# Side-chain changes in a nanobody against a CHC2 zinc finger protein

The target was a CHC2 zinc finger domain-containing protein from *Brevibacillus laterosporus*.

Target sequence: MRDQLSVEDVKMNVDILDVIQEYVILRKSGRNYVGLCPFHSEKTGSFNVNQQEQFFKCFGCGEGGVVFTFLMKITSEPFAVVLKMLRERQENGIKRVTEGSIKKSTKKLPDKELHQISTSLA

Starting nanobody, numbered sequentially: DVQLVESGGGLVQPGGSLRLSCAASESYFRYRAMAWYRQGPGEQRELVAVITAVGKTEYADSVKGRFTISRDNAKNMVYLLMSNLRPEDTAVYYCNRYNSGPWGQGTQVTVSS

Predicted complex (target, then binder):
């Protein structure tokens, strides 16, 4: 049992907004943060980051997903490289969130285009 | 190792031009939005200009039309071309990743008649 963070631990401890703000100029707009999509050319901001639900979506080009999706696309690196990038980012200031930890996991990262109404399983 | 170095500051007359440069290591620069900030005497540091890795830009209202941010991704360089300089542009100028710290030494720009 090594001290390497699992994919699930990375997903729970990484805030997609904090990551994306290092690459994209975003402004708060309602529940979302909005800016110009980095993946296609446009003049009107259609790139949306939902911090609460931890996903991004561009309504202009259709790109969307979770933080891994964004980093793989923006860097053109495979998943393994992106996972390593995120692990290293977390080790700089992330404390373990095991016992007594608050439910950062209450913000689930959708595996696909999960609408909030589809969380009826809980 | 040094992550970034600002240069190109100096003394210039009002109406003049100056080009600042920022050299960064590839790991510090790669994929990131980069920005110039400035801090005038007795003032708080303020954002001047931002450029994303794909070249999209934004400017503070006080410098729009006079300053141009640009980048050379092959050389890991960011530039700020400042035109029609005014005394109120006098400040220490800092280059950094957008929404990131820590800060370096900066480069002094002094606009004086």
């Amino acid at each position: 049992m090594r001290d390497q963070l699992s994919v699930e631990d990375v997903k729970m401890n990484v805030d997609i907004l904090d990551v994306i703000q290092e690459y994209v100029i975003l402004r708060k707009s309602g529940r979302n943060y909005v800016g110009l999509c980095p993946f296609h050319s446009e003049k009107t901001g259609s790139f949306n980051v939902n911090q609460q639900e931890q996903f991004f979506k561009c309504f202009g080009c259709g790109e969307g997903g979770v933080v891994f999706t964004f980093l793989m696309k923006i860097t053109s690196e495979p998943f393994a490289v992106v996972l390593k990038m995120l692990r290293e980012r977390q080790e700089n200031g992330i404390k373990r969130v095991t016992e007594g930890s608050i439910k950062k996991s209450t913000k689930k990262l959708p595996d696909k285009e999960l609408h909030q109404i589809s969380t009826s399983l809980a | 190792d040094v992550q970034l170095v600002e240069s190109g500051g100096g003394l210039v007359q009002p109406g003049g031009s100056l080009r600042l440069s920022c050299a960064a290591s590839e790991s510090y620069f790669r994929y990131r939005a980069m920005a110039w900030y400035r801090q005038g005497p007795g003032e708080q540091r303020e954002l001047v200009a931002v450029i994303t890795a794909v070249g999209k830009t934004e400017y503070a209202d006080s410098v729009k039309g006079r300053f141009t941010i640009s980048r050379d991704n092959a050389k890991n360089m960011v530039y700020l071309l400042m035109s029609n300089l005014r005394p109120e542009d006098t400040a220490v100028y800092y280059c950094n990743r957008y929404n990131s710290g820590p800060w370096g030494q900066g480069t002094q720009v002094t606009v004086s008649s």

All structures and binding effects described here were predicted by computation, and none was measured experimentally.

## Valine 54 to isoleucine

This CDR2 change ranked far better than the starting nanobody and was carried forward. Val54 had no steady contact, whereas isoleucine, one carbon larger, packed against target Tyr23, probably burying more nonpolar surface. The pose also shifted: binder Tyr28 gained a hydrogen bond to target Glu88, and binder Arg32 stopped packing against target Glu22.

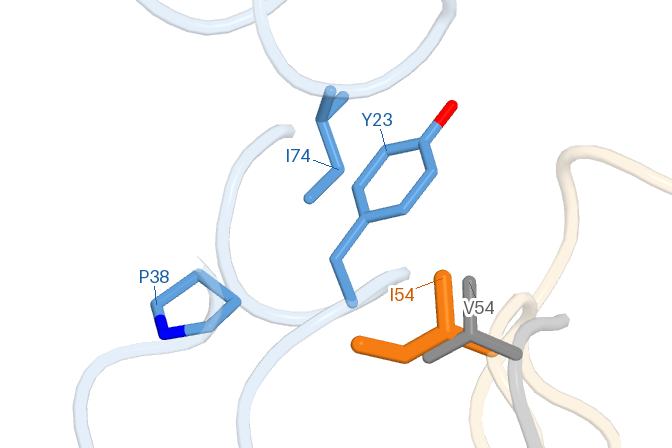
Valine 54 (gray) to isoleucine (orange), with target Tyr23, Pro38 and Ile74 (blue). In every panel, a dashed line is a polar contact in that particular model; the discussion ignores those that don't recur across predictions.

## Arginine 30 to glutamine and threonine 57 to serine

Computed binding fell sharply relative to the best design so far, and no reliable pose emerged. Arg30 in CDR1 had lacked steady contacts and Thr57 in CDR2 had only grazed target Ile25, so the contacts did not explain the loss.

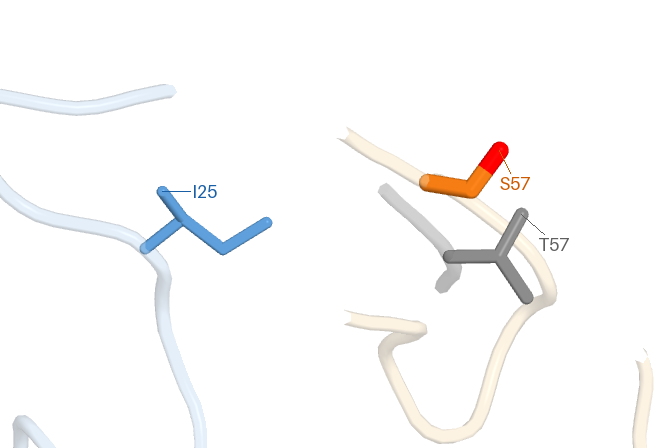
Threonine 57 to serine, with target Ile25.

## Alanine 53 to valine and tyrosine 98 to glutamine

This variant ranked better and became the best design so far. In CDR2, Val53 kept alanine's backbone hydrogen bond with target Glu22 and extended its packing from target Tyr23 to Glu22 as well. In CDR3, Tyr98 had rested against target Ser118, while glutamine only brushed target Gln21. The shifted pose cost binder Tyr28 its contacts with target Glu88 but packed binder Arg32 against target Glu22 and binder Thr52 against target Val24. Neither change could be credited alone.

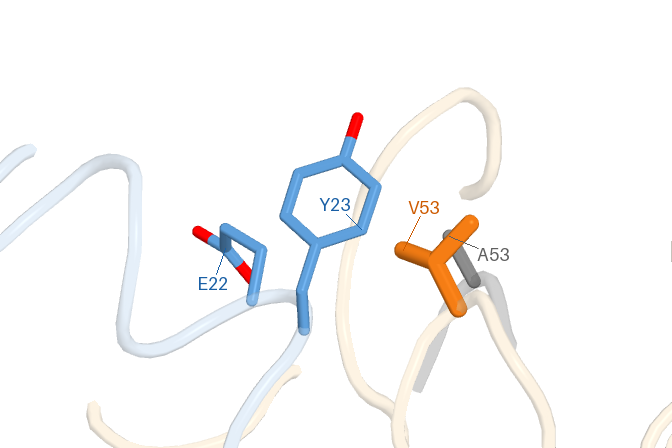
Alanine 53 to valine, with target Glu22 and Tyr23.

## Tyrosine 31 to threonine and proline 102 to asparagine

Together these changes were computed to be strongly unfavorable, leaving the pose uncertain. Tyr31 in CDR1 had packed against target Met85, while Pro102 in CDR3 had no steady contact. Losing the aromatic ring was a plausible cause, though this pair could not establish it.

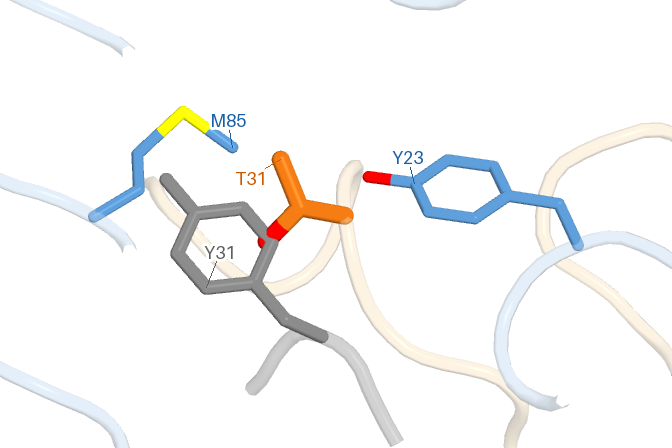
Tyrosine 31 to threonine, with target Tyr23 and Met85.

## Isoleucine 54 to leucine

Leucine ranked worse than the best design so far. Both isomers packed against target Tyr23 and Ile74, but the pose shifted and binder Thr52 lost its packing on target Val24. Because their size is the same, the preference probably reflected where the side chain branches.

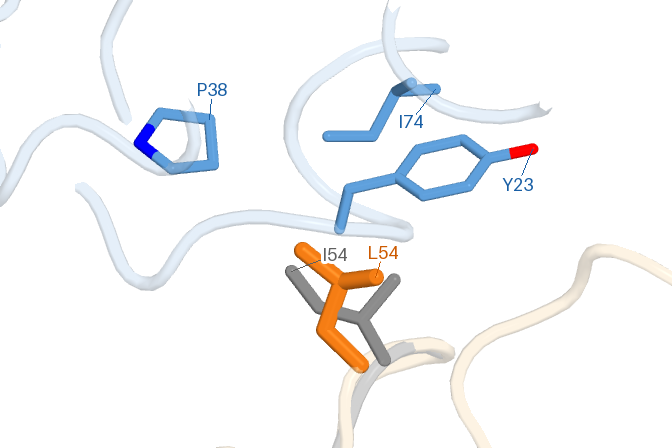
Isoleucine 54 to leucine, with target Tyr23, Pro38 and Ile74.

## Arginine 32 to glycine and glutamate 58 to aspartate

Computed binding dropped steeply. In CDR1, glycine gave up Arg32's salt bridge and packing with target Glu22. In CDR2, Asp58 preserved glutamate's packing on target Ile25 and salt bridge with target Arg27, making position 32 the likelier cause. Binder Arg97 paired with target Glu22 in the shifted pose, near the like-charged target Arg89, but evidently did not compensate.

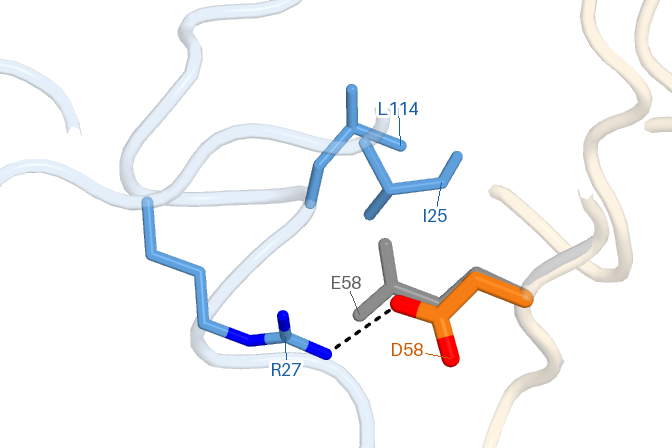
Glutamate 58 to aspartate, with target Ile25, Arg27 and Leu114.

## Tyrosine 31 to serine

This single change ranked far worse and yielded no dependable pose. Serine keeps a hydroxyl but lacks the broad ring that had lain against target Met85, suggesting that this packing helped to seat CDR1.

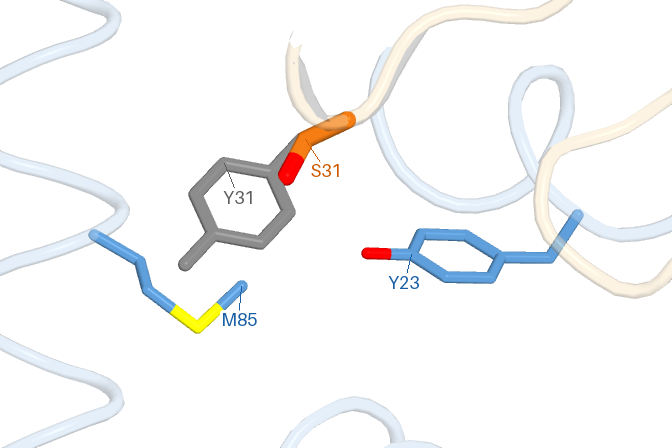
Tyrosine 31 to serine, with target Tyr23 and Met85.

## Tyrosine 31 to phenylalanine and valine 53 to proline

The pair was computed to be highly unfavorable, and the nanobody could not be placed with confidence. Phenylalanine retained a ring of the kind that had contacted target Met85. Proline, which restricts the backbone and lacks an amide hydrogen, may have disrupted position 53's hydrogen bond with target Glu22. Whether the tyrosine hydroxyl mattered remained unresolved.

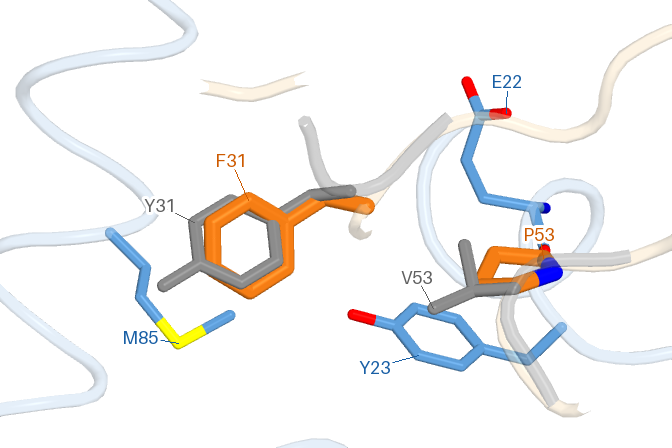
Tyrosine 31 to phenylalanine and valine 53 to proline, with target Glu22, Tyr23 and Met85.

## Valine 53 to histidine and isoleucine 54 to phenylalanine

This variant ranked far below the best design so far, with no credible pose. Two adjacent rings replaced the branched side chains that had fitted against target Glu22, Tyr23 and Ile74. Either or both may have crowded that surface.

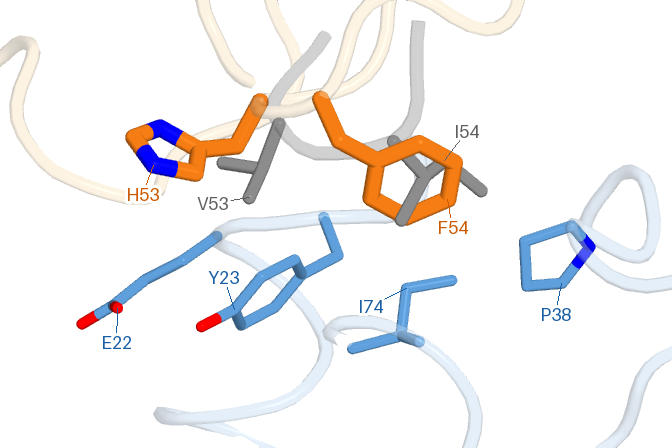
Valine 53 to histidine and isoleucine 54 to phenylalanine, with target Glu22, Tyr23, Pro38 and Ile74.

## Tyrosine 31 to threonine

On its own, threonine sent computed binding down sharply and left the pose undetermined. It therefore sufficed for a large loss without the change at Pro102. Like serine, it was probably too small to replace tyrosine against target Met85.

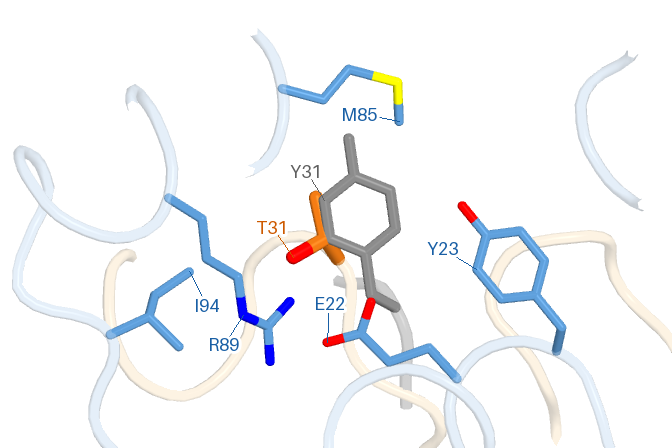
Tyrosine 31 to threonine, with target residues including Tyr23 and Met85.

## Lysine 56 to threonine and asparagine 99 to phenylalanine

Computed binding went up, and both changes were kept. In CDR2, Lys56 had only skimmed target Tyr23 and Ile25, whereas threonine packed against Ile25. In CDR3, phenylalanine replaced Asn99's glancing contacts with target Gln21 and Asp111 by packing on Gln21. Firmer contact at either site may have outweighed the packing lost, as the pose shifted, between binder Arg32 and target Glu22 and between binder Thr52 and target Val24.

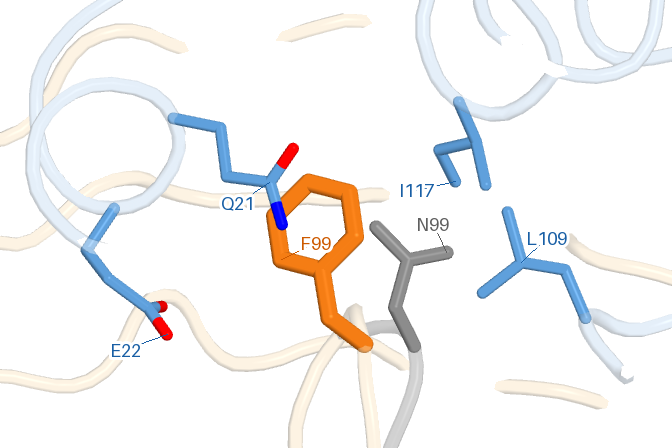
Asparagine 99 to phenylalanine, with target Gln21, Glu22, Leu109 and Ile117.

## Alanine 33 to serine and phenylalanine 99 to proline

These changes ranked far worse than the new best design. In CDR1, Ser33 kept alanine's packing and backbone hydrogen bond with target Glu22 and added another hydrogen bond to it. Pro99 lay against target Glu113 instead of Gln21 in a shifted pose. The lost aromatic contact, a constrained CDR3 or the cost of burying serine's hydroxyl could each have contributed.

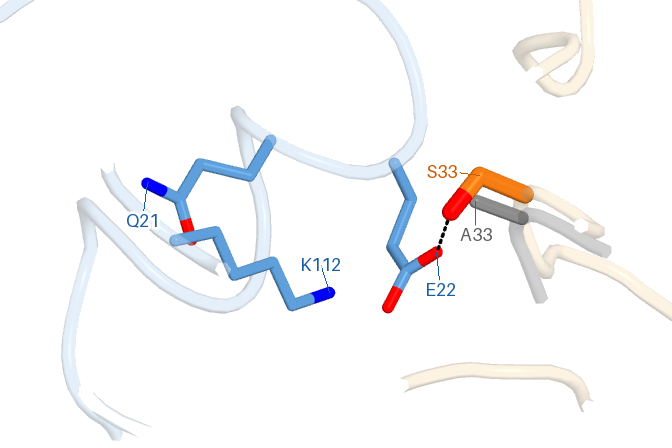
Alanine 33 to serine, with target Gln21, Glu22 and Lys112.

## Arginine 97 to methionine

Methionine was computed to be unfavorable. Arg97 in CDR3 had only grazed target Asn92, and its replacement made no steady contact; binder Tyr28 packed against that asparagine as the pose shifted. These small differences offered no clear explanation.

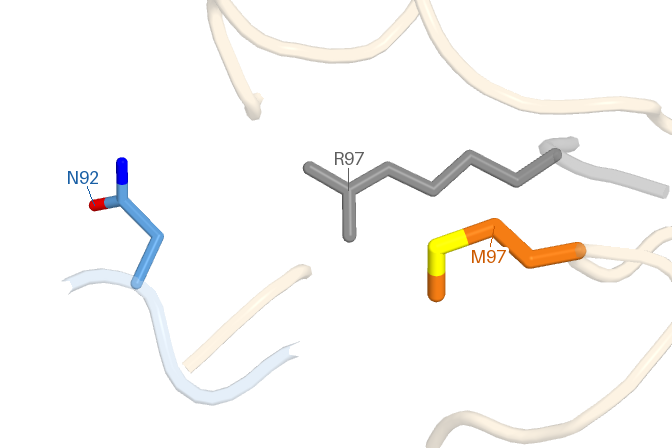
Arginine 97 to methionine, with target Asn92.

## Threonine 52 to tryptophan

The ranking became much worse, and no trustworthy pose was found. Thr52 in CDR2 had nestled against target Tyr23 and Ile25, where the large indole ring probably lacked room.

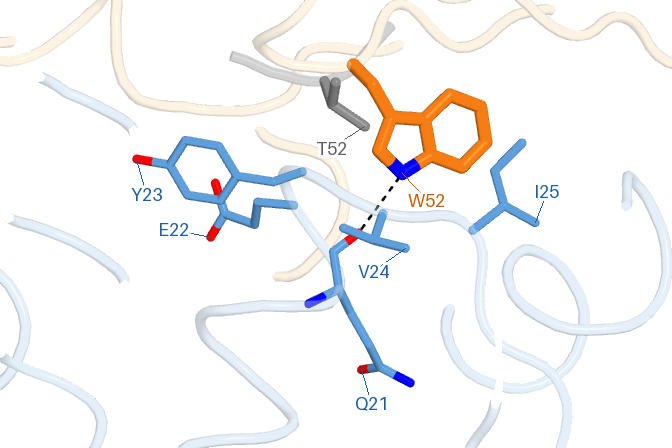
Threonine 52 to tryptophan, with target Gln21 through Ile25.

## Threonine 52 to isoleucine

Isoleucine also lowered computed binding greatly. It added target Glu22 and Val24 to threonine's contacts, but in a different pose. Even a modest enlargement, or the loss of the hydroxyl, apparently disturbed the fit, and touching more residues did not compensate.

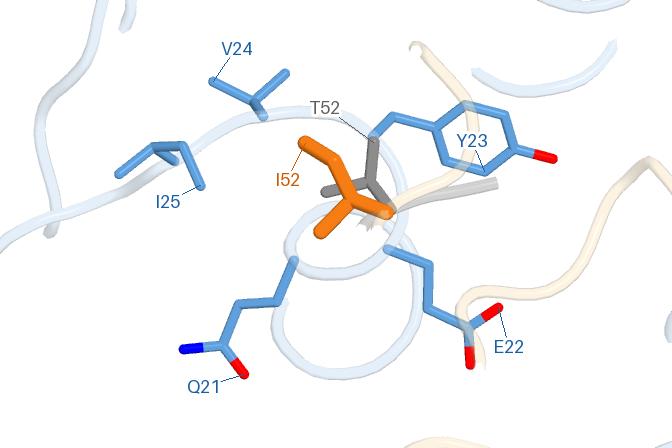
Threonine 52 to isoleucine, with target Gln21 through Ile25.

## Arginine 32 to glutamate

The charge reversal ranked worse. Arg32 had formed a salt bridge with target Glu22 and packed against target Ile94 and Arg89, despite the latter's like charge. Glutamate lost these contacts and sat near Glu22, probably repelling it. In the shifted pose, binder Val50 gained packing on target Leu121, and binder Phe99 on target Glu22.

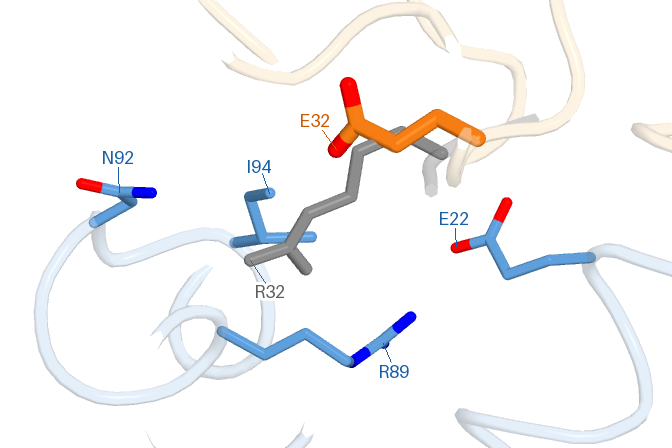
Arginine 32 to glutamate, with target Glu22, Arg89, Asn92 and Ile94.

## Arginine 32 to leucine

Leucine was computed to be very unfavorable. It lost arginine's salt bridge and packing and scarcely reached target Glu22, which paired with binder Arg97 as the pose shifted. Leucine fared worse than glutamate had, so charge alone could not explain the preferences here.

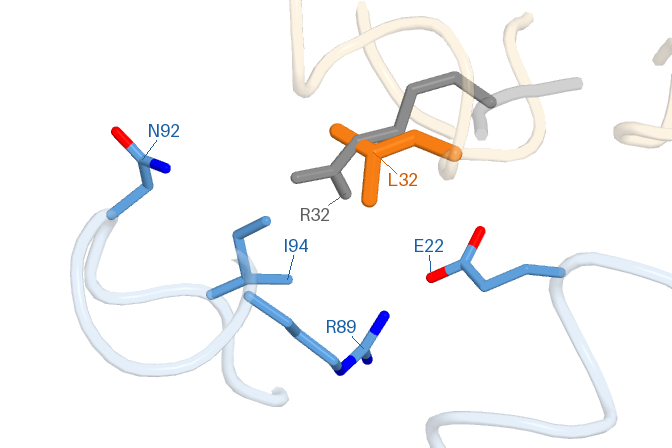
Arginine 32 to leucine, with target Glu22, Arg89, Asn92 and Ile94.

## Arginine 32 to tryptophan

Computed binding went down substantially. Tryptophan packed against target Glu22 and Arg89 in a different pose but could form no salt bridge. Across the replacements, arginine's combination of reach and positive charge appeared to matter, and bulk was no substitute.

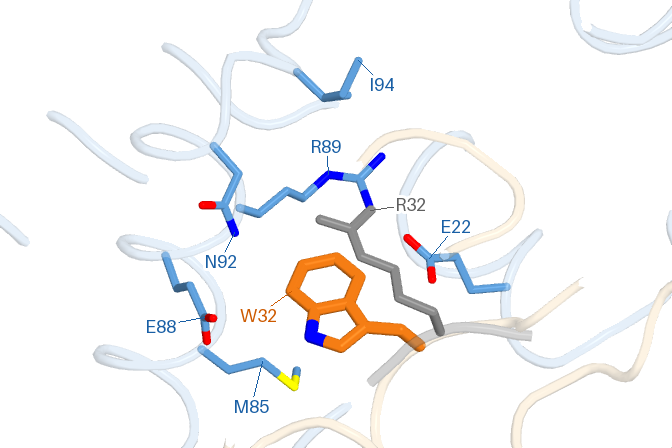
Arginine 32 to tryptophan, with target residues including Glu22, Arg89 and Ile94.

## Threonine 52 to phenylalanine and phenylalanine 99 to asparagine

This variant ranked far worse. Phe52 kept contact with target Ile25 but exchanged target Tyr23 for Gln21 and Glu22. Asn99 traded packing on target Gln21 for Ile94 and hydrogen-bonded to target Glu22 and the Asp18 backbone. Binder Tyr28 gained packing on target Lys84, Met85 and Glu88, but the shift cost binder Ile54 its packing and binder Glu58 its salt bridge. Crowding at position 52 would fit the earlier variants, although the two changes were not separated.

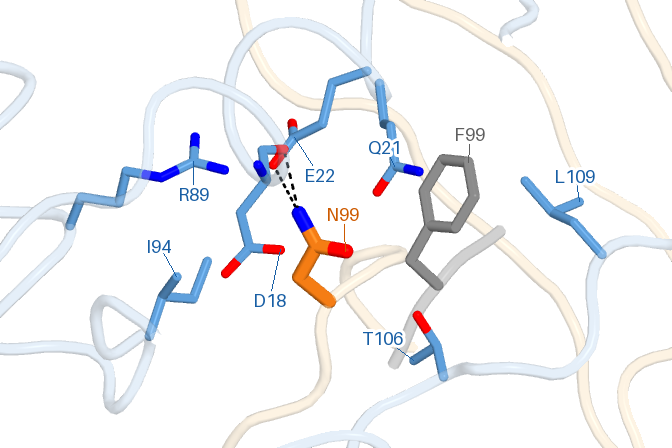
Phenylalanine 99 to asparagine, with target residues including Asp18, Gln21, Glu22 and Ile94.

## The final design and the target's preferences

The best design overall carried Val53, Ile54, Thr56, Gln98 and Phe99. It ranked far better than the start, and its interface was predicted with confidence.

Final nanobody: DVQLVESGGGLVQPGGSLRLSCAASESYFRYRAMAWYRQGPGEQRELVAVITVIGTTEYADSVKGRFTISRDNAKNMVYLLMSNLRPEDTAVYYCNRQFSGPWGQGTQVTVSS

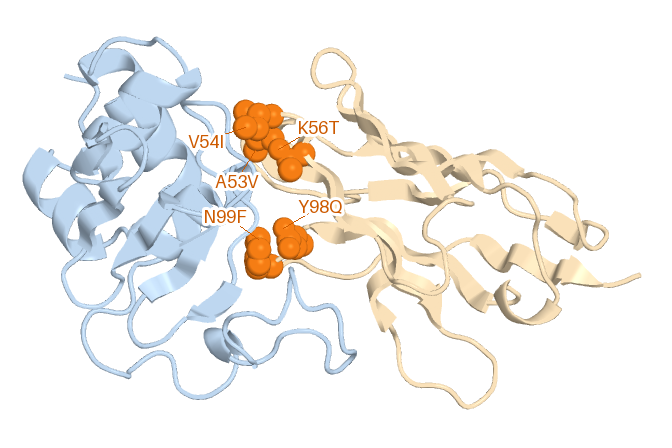
The final complex, with the target pale blue, the nanobody pale orange and the changed side chains as orange spheres.

The predictions favored a close fit around target Gln21 to Ile25. In CDR2, this meant a small threonine at 52 against target Tyr23 and Ile25, and isoleucine at 54 against target Tyr23 and Ile74. In CDR1, it meant tyrosine at 31 against target Met85 and arginine at 32 paired with target Glu22, which also hydrogen-bonded to the backbone of binder residues 33 and 53. Binder Arg30 and Glu58 made further salt bridges with target Glu88 and Arg27, respectively. Val53, Thr56 and Phe99 supplied packing, but they and Gln98 were supported only as members of pairs.

The predictions disfavored larger side chains at 52, small polar ones at 31, leucine at 54, methionine at 97 and every tested replacement of Arg32. Paired changes also argued, less conclusively, against proline at 53 or 99 and adjacent rings at 53 and 54.